Side-chain changes in a minibinder against an HxlR-type protein

The target, an HTH hxlR-type domain-containing protein from Pseudomonadota: MDGLLRLISGPWTTFILWQMSQVEKIRFGELKRAVPGISSRVLTERLRKLEGAGLVHREYVPTVPPQVSYSLTKEGWMLRGVLEQMNDVAHKLGLNVPCHMSNSKDAA

The starting design, a minibinder of 76 residues: NSLSKKEKKEISKEIKEDLEGLKKNMKKFSRQQLILGYAALFLIYQAMKKQGFSEKLLKEIEEVMEKLKKRIKELQ

Backbone model:
């Protein structure tokens, strides 16, 4: 669990991995459109971090113009199951009003 | 796997950027994205608490998680 913070330190990276898990490969612009509000600078930074960690594969075809696409590695695909389980647990936690939230005792 | 001070500083910087982005773009996310974001922040929060990240940052995460939960309920 502690190593998670080195790779996934926020929801942007989680959204990127989730989107990539829905397709075989994806272009930069397609991925940017799928994650609302993410800047090109942040997306580039997160993709390079994921590539360096061995979770994302960047395919470069040296044509004119060059063709670049991104896909999950085998290790990246293994994370899809974890993301699905996280989603299921959070669904239960977020929809079942935690005890802390039930302390909204304003009987208005 | 203890995190170094340098690593904690960089992680703190990244999470703050993500929290700001979530708040500014809250209405653009699908319900499924909001739920996944909530799950991610929940796990990140637990890991950061174990590693001794600042209480101020932990509270910022809590506030965004609460906003996510409210938005999720609005989209039912």
């Amino acid at each position: 669990m502690d190593g998670l913070l080195r790779l996934i330190s926020g929801p942007w990276t989680t959204f990127i991995l989730w989107q990539m898990s829905q397709v075989e490969k994806i272009r930069f612009g397609e991925l940017k459109r799928a994650v609302p509000g993410i800047s090109s600078r942040v997306l580039t930074e997160r993709l390079r971090k994921l590539e360096g960690a061995g979770l994302v594969h960047r395919e470069y075809v040296p044509t004119v113009p060059p063709q670049v696409s991104y896909s999950l590695t085998k290790e990246g695909w293994m994370l899809r199951g974890v993301l699905e389980q996280m989603n299921d647990v959070a669904h239960k936690l977020g929809l079942n009003v935690p005890c802390h939230m039930s302390n909204s005792k304003d009987a208005a | 796997n203890s995190l170094s001070k340098k690593e904690k500083k960089e992680i703190s910087k990244e999470i703050k950027e993500d929290l700001e982005g979530l708040k500014k773009n809250m209405k653009k996310f699908s319900r499924q994205q909001l739920i996944l974001g909530y799950a991610a922040l929940f796990l990140i929060y637990q890991a950061m608490k174990k590693q001794g990240f600042s209480e101020k940052l932990l509270k910022e995460i809590e506030e965004v998680m609460e906003k996510l939960k409210k938005r999720i309920k609005e989209l039912q």

The site ran from the target's N-terminal helix through the S9 and G10 loop to a helix bearing P11, W12, T14, F15 and W18. Around it lay the basic R46 and K49 and a largely nonpolar stretch from M86 to L95. All structures and binding outcomes here came from computation, and none was measured.

Mutations always name binder residues. Each variant was built on and compared with the reference, the best design up to that point, which changed only when a variant surpassed it.

The first variant combined G21K and I72L. G21 had grazed the target's W12, and I72 had packed against its L95. When it came to this pair, predicted binding got much worse. No reliable bound arrangement emerged, so there were no new contacts to read. Lysine may have crowded a spot suited to glycine, but neither mutation was isolated.

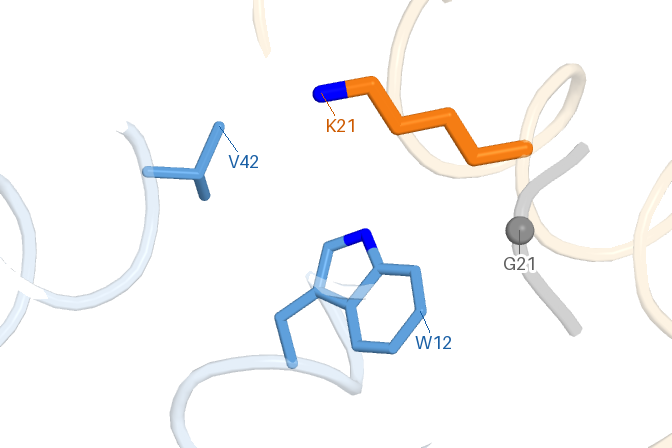
G21K beside the target's W12 and V42, with the old side chain gray, the new one orange and target residues blue. Dashes in these pictures mark polar contacts in a single prediction; the text counts only contacts that most of the models share.

Next came E14M with I35K. E14 had hydrogen-bonded to the target's S9 and formed a salt bridge with K49, near the like-charged E45, while I35 had rested on the target's H91. Incorporating both barely altered predicted affinity. M14 packed on the target's S9, R46 and K49, and K35 hydrogen-bonded to H91. New packing and relief from repulsion may have offset the lost salt bridge.

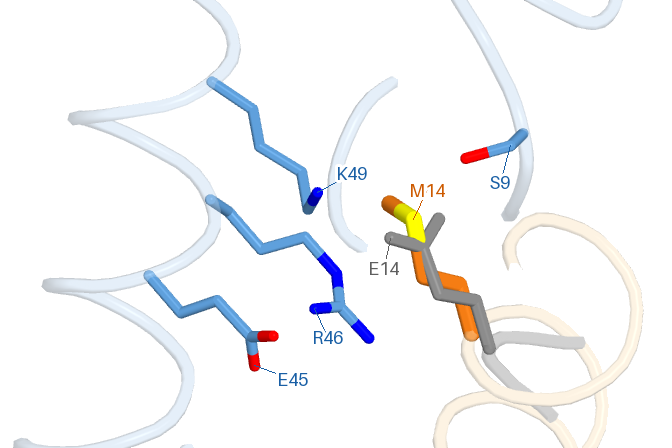
E14M with the target's S9, E45, R46 and K49.

E14P removed the same glutamate contacts. When it was introduced into the reference, modelled binding weakened. P14 touched only the target's S9, and the binder's L3 slipped off the target's L5 and R6. Proline lacks a backbone NH and methionine's reach, so it probably disturbed the first helix while replacing little of what was lost.

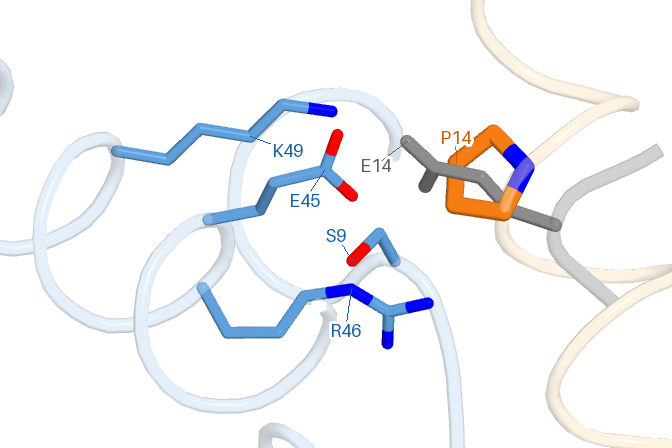
E14P with the target's S9, E45, R46 and K49.

E14M was then paired with L3P, changing both that glutamate and a loop leucine that had lain against the target's L5 and R6. For this pair, the predicted verdict was neutral. P3 only brushed the target's R6, while M14 again packed on R46 and K49. The leucine's contacts seemed dispensable in this setting.

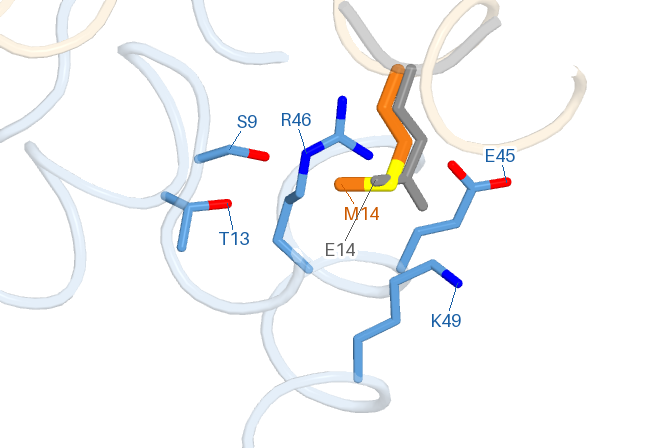
E14M with the target's S9, T13, E45, R46 and K49.

Q76R changed the binder's C-terminal residue, which had made no lasting target contact. Here predicted binding stayed about where it was. R76 scarcely reached the target's N96, and was probably too peripheral to matter.

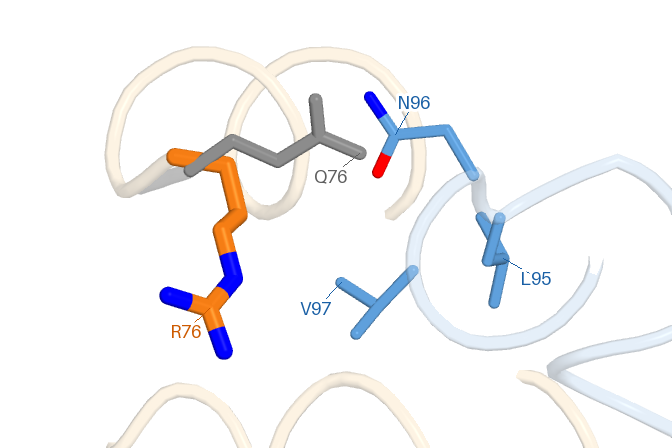
Q76R near the target's L95, N96 and V97.

L41A shortened a second-helix leucine that had packed on the target's P11. Incorporating it reduced predicted affinity. A41 kept no steady contact with the target, suggesting that the proline ring needed a nonpolar partner long enough to cover it.

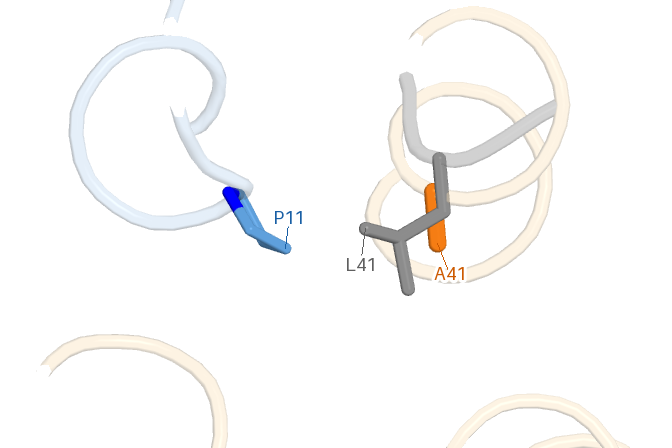
L41A opposite the target's P11.

D18S came with M48A. D18 had nestled against the target's G10, P11 and W12, hydrogen-bonding to the W12 backbone and forming a salt bridge with R46. M48 had covered the target's L5. When both entered the reference, modelled binding weakened sharply, and no dependable complex was found. Losing either the charged anchor or the nonpolar cover could have been responsible.

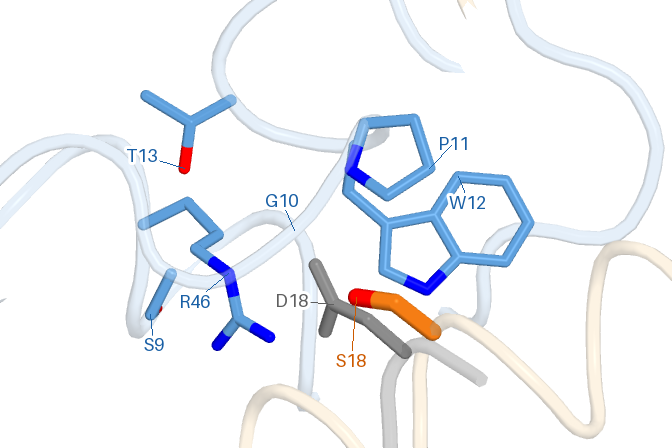
D18S with the target's S9, G10, P11, W12, T13 and R46.

Another variant joined D18E, at that same aspartate, with K50R, at a lysine that had no steady target partner. The computed verdict on binding was neutral. E18 preserved the packing, the backbone hydrogen bond and the salt bridge, so the site apparently accepted a longer acid. R50 paired with the target's D2, while the binder's E17 lost its salt bridge to the target's R46.

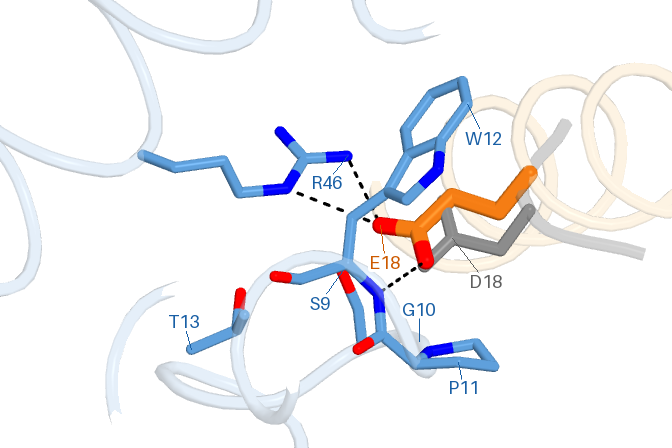
D18E with the target's S9, G10, P11, W12, T13 and R46.

G21N returned to the glycine that skimmed the target's W12. With asparagine there, predicted binding got worse. N21 packed on the target's W12 and G37 and hydrogen-bonded to the P36 backbone, gains that did not explain the outcome. Together with the lysine variant, this suggested that a polar side chain here cost more, in crowding or lost hydration, than it returned.

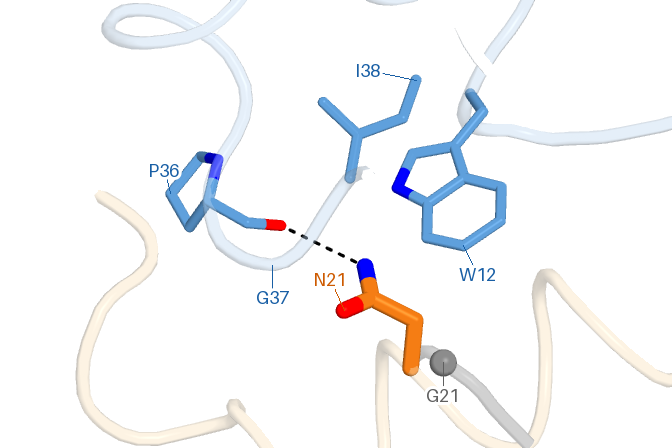
G21N with the target's W12, P36, G37 and I38.

E7W and Y38H were tried together. E7 had formed a salt bridge with the target's R6, and Y38 had lain over its G94. Incorporating them lowered predicted affinity. W7 still packed on that arginine but could not pair with its charge, H38 made no steady contact, and the binder's S2 and L3 lost their hold. Either mutation might have contributed.

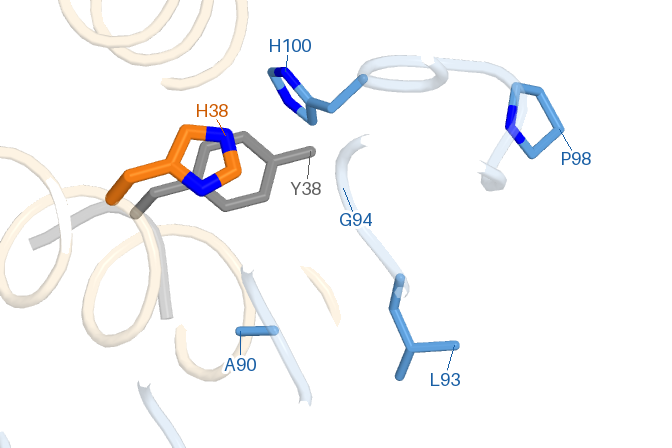
Y38H with the target's A90, L93, G94, P98 and H100.

I15K was combined with A39G. I15 had lightly touched the target's S9, G10 and P11, and A39 had packed on its M86. When these were introduced, modelled binding was greatly weakened. K15 hydrogen-bonded to the target's S9 backbone, G39 barely met M86 and A90, and the binder's I11 left the target's L5. A partly buried charge or a helix loosened by glycine could have accounted for the drop.

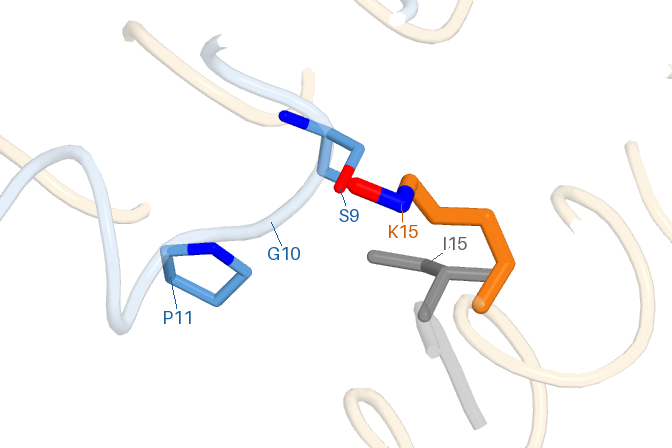
I15K beside the target's S9, G10 and P11.

D18L came with L36P. Besides the aspartate bound to the target's W12 backbone and R46, this changed a leucine seated on the target's T14, F15 and W18. The predicted verdict was strongly unfavorable, with no credible bound structure. Leucine could not make the aspartate's polar bonds, and proline probably distorted the second helix, but their effects were inseparable.

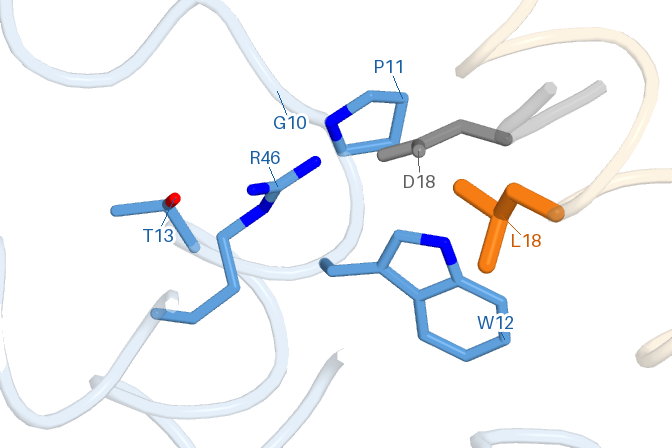
D18L with the target's G10, P11, W12, T13 and R46.

A40H enlarged a second-helix alanine that had touched the target's T14. When it came to this mutation, predicted binding got better, and the variant became the reference. H40 packed on the target's G10, P11 and T14 and hydrogen-bonded to both T14 and the S9 backbone. The binder's E14 also gained bonds to the target's G10 backbone and R46. The imidazole ring probably filled spare room while satisfying the polar groups lining it.

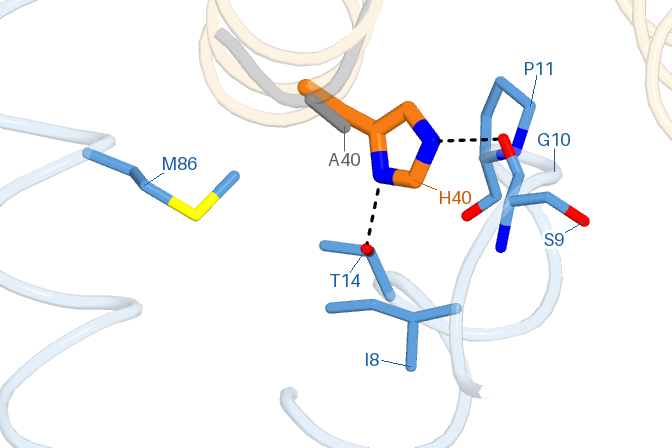
A40H with the target's I8, S9, G10, P11, T14 and M86.

S2P and I35K followed. In the new reference, S2 had only grazed the target's D2 and R6, and I35 its N87, A90 and H91. Incorporating both left predicted affinity about the same. P2 made a backbone hydrogen bond to the target's R6, and K35 remained in faint contact. Both positions seemed to be tolerant edges of the interface.

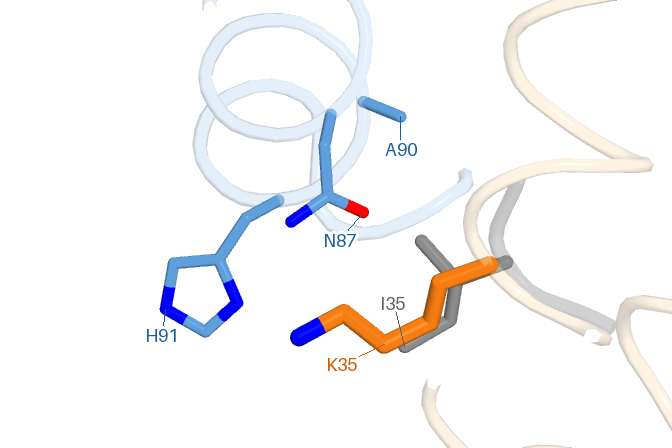
I35K near the target's N87, A90 and H91.

E14M was next paired with L43F. E14 by now bonded to the target's S9, G10, R46 and K49, while L43 packed on its M86. When the pair was introduced, modelled binding weakened. M14 kept only packing on the target's R46 and K49. F43 reached the target's V89 as well as M86, but the binder's A39 and F42 lost their contacts. The glutamate may have become more valuable alongside H40, or phenylalanine may have been too bulky.

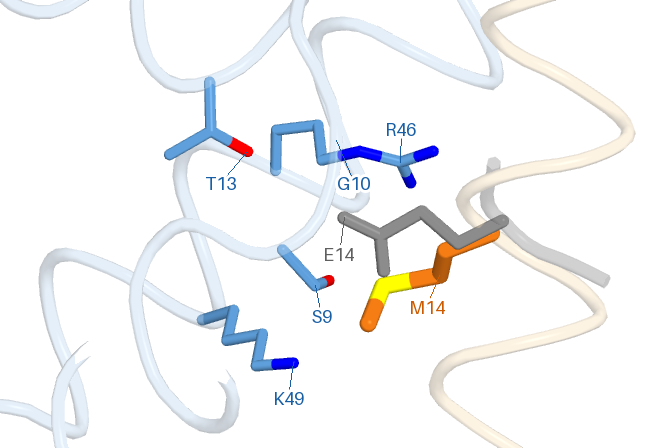
E14M with the target's S9, G10, T13, R46 and K49.

Q33L was tested with I35K. Q33 had hydrogen-bonded to the target's A34 backbone, and I35 had skimmed its N87, A90 and H91. The predicted verdict was favorable, and both mutations were carried forward. L33 packed on the target's F15, K35 stayed marginal, and the binder's Q32 settled against the target's W18. Nonpolar cover for an aromatic ring was a plausible gain, especially as earlier pairs containing I35K had been neutral, but Q33L was never tested alone.

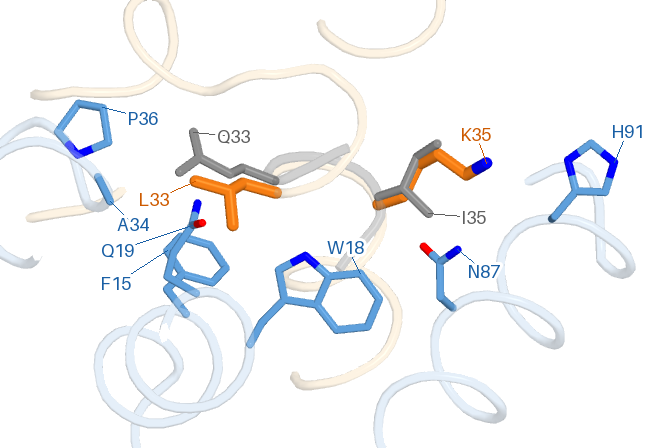
Q33L and I35K with the target's F15, W18, Q19, A34, P36, N87 and H91.

Y38V shrank a tyrosine that now rested on the target's L95. With this mutation, predicted binding stayed roughly level. V38 had no steady target contact, and the binder's K69 also left that leucine. The aromatic ring apparently contributed little, which cast more suspicion on E7W in the earlier pair with Y38H.

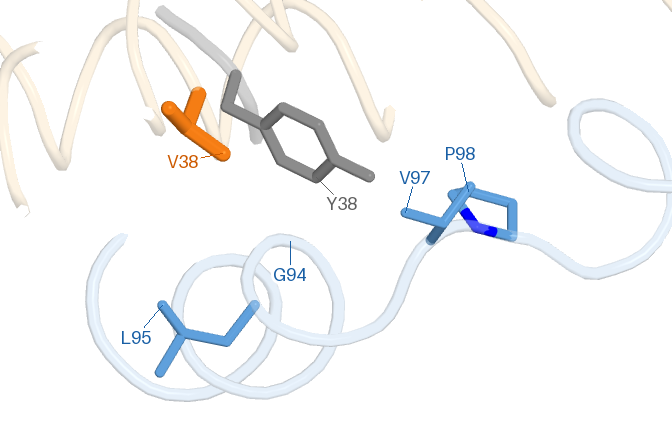
Y38V with the target's G94, L95, V97 and P98.

E14D and E17A changed neighboring acids. E14 had engaged the target's S9, G10, R46 and K49, and E17 had paired with its R41 while lying near E45. Incorporating both greatly reduced predicted affinity. D14 retained only the salt bridge to the target's K49, and A17 made no lasting contact. Aspartate was probably too short to span the network, although the removal of E17 may have mattered too.

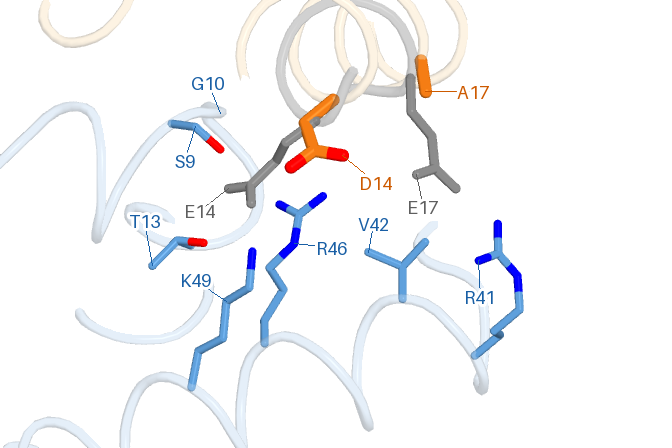
E14D and E17A with the target's S9, G10, T13, R41, V42, R46 and K49.

F29L was combined with A39G. F29, in a loop, had packed on the target's W12, F15 and P36, and A39 on its M86. When both were introduced, modelled binding improved, and this variant became the reference. L29 stayed on the target's W12 and F15, while G39 barely reached M86 and V89. Elsewhere, the binder's L22 regained the target's F15 and K35 packed on A90. Smaller residues may have let the helices settle, though the contacts did not single out a cause. The result also made I15K the likelier liability in the earlier A39G pair, allowing for the changed background.

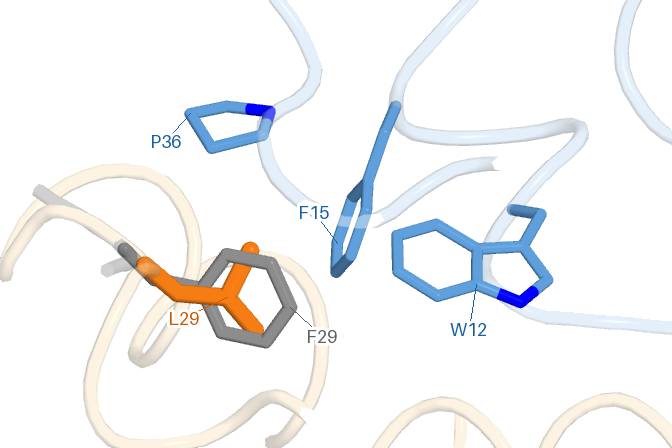
F29L with the target's W12, F15 and P36.

That variant was the best overall, carrying F29L, Q33L, I35K, A39G and A40H. It was predicted to bind far better than the starting design, with a confidently modelled interface.

Its sequence: NSLSKKEKKEISKEIKEDLEGLKKNMKKLSRQLLKLGYGHLFLIYQAMKKQGFSEKLLKEIEEVMEKLKKRIKELQ

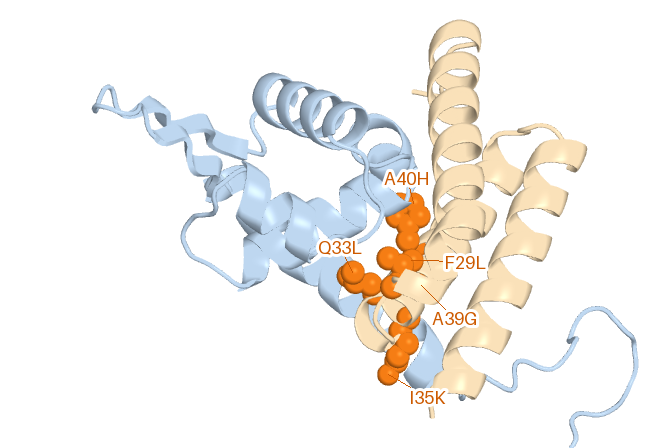
The whole final complex, with the target pale blue, the binder pale orange and side chains that differ from the start as orange spheres.

For this target, the predictions favored a polar center within nonpolar packing. At the center, they favored histidine at binder position 40, bonding to the target's S9 backbone and T14, and an acid of either length at 18, meeting the W12 backbone and R46. Glutamate at 14 reached the target's R46 and K49, though methionine was tolerated before H40 arrived, and acids at 7 and 17 met target arginines. Around these, the favored design placed leucine at 41 against the target's P11, leucines at 22, 29, 33 and 36 around its F15, and nonpolar side chains over its L5 and M86. Binder positions 2, 35, 38 and 76 appeared more permissive.

The predictions argued against proline at 14, asparagine in place of glycine at 21, and trimming 41 to alanine. With less certainty, because the mutations came in pairs, they also disfavored losing the acid at 7 or 18, shortening 14 and 17 together, lysine at 15 or 21, and proline at 36.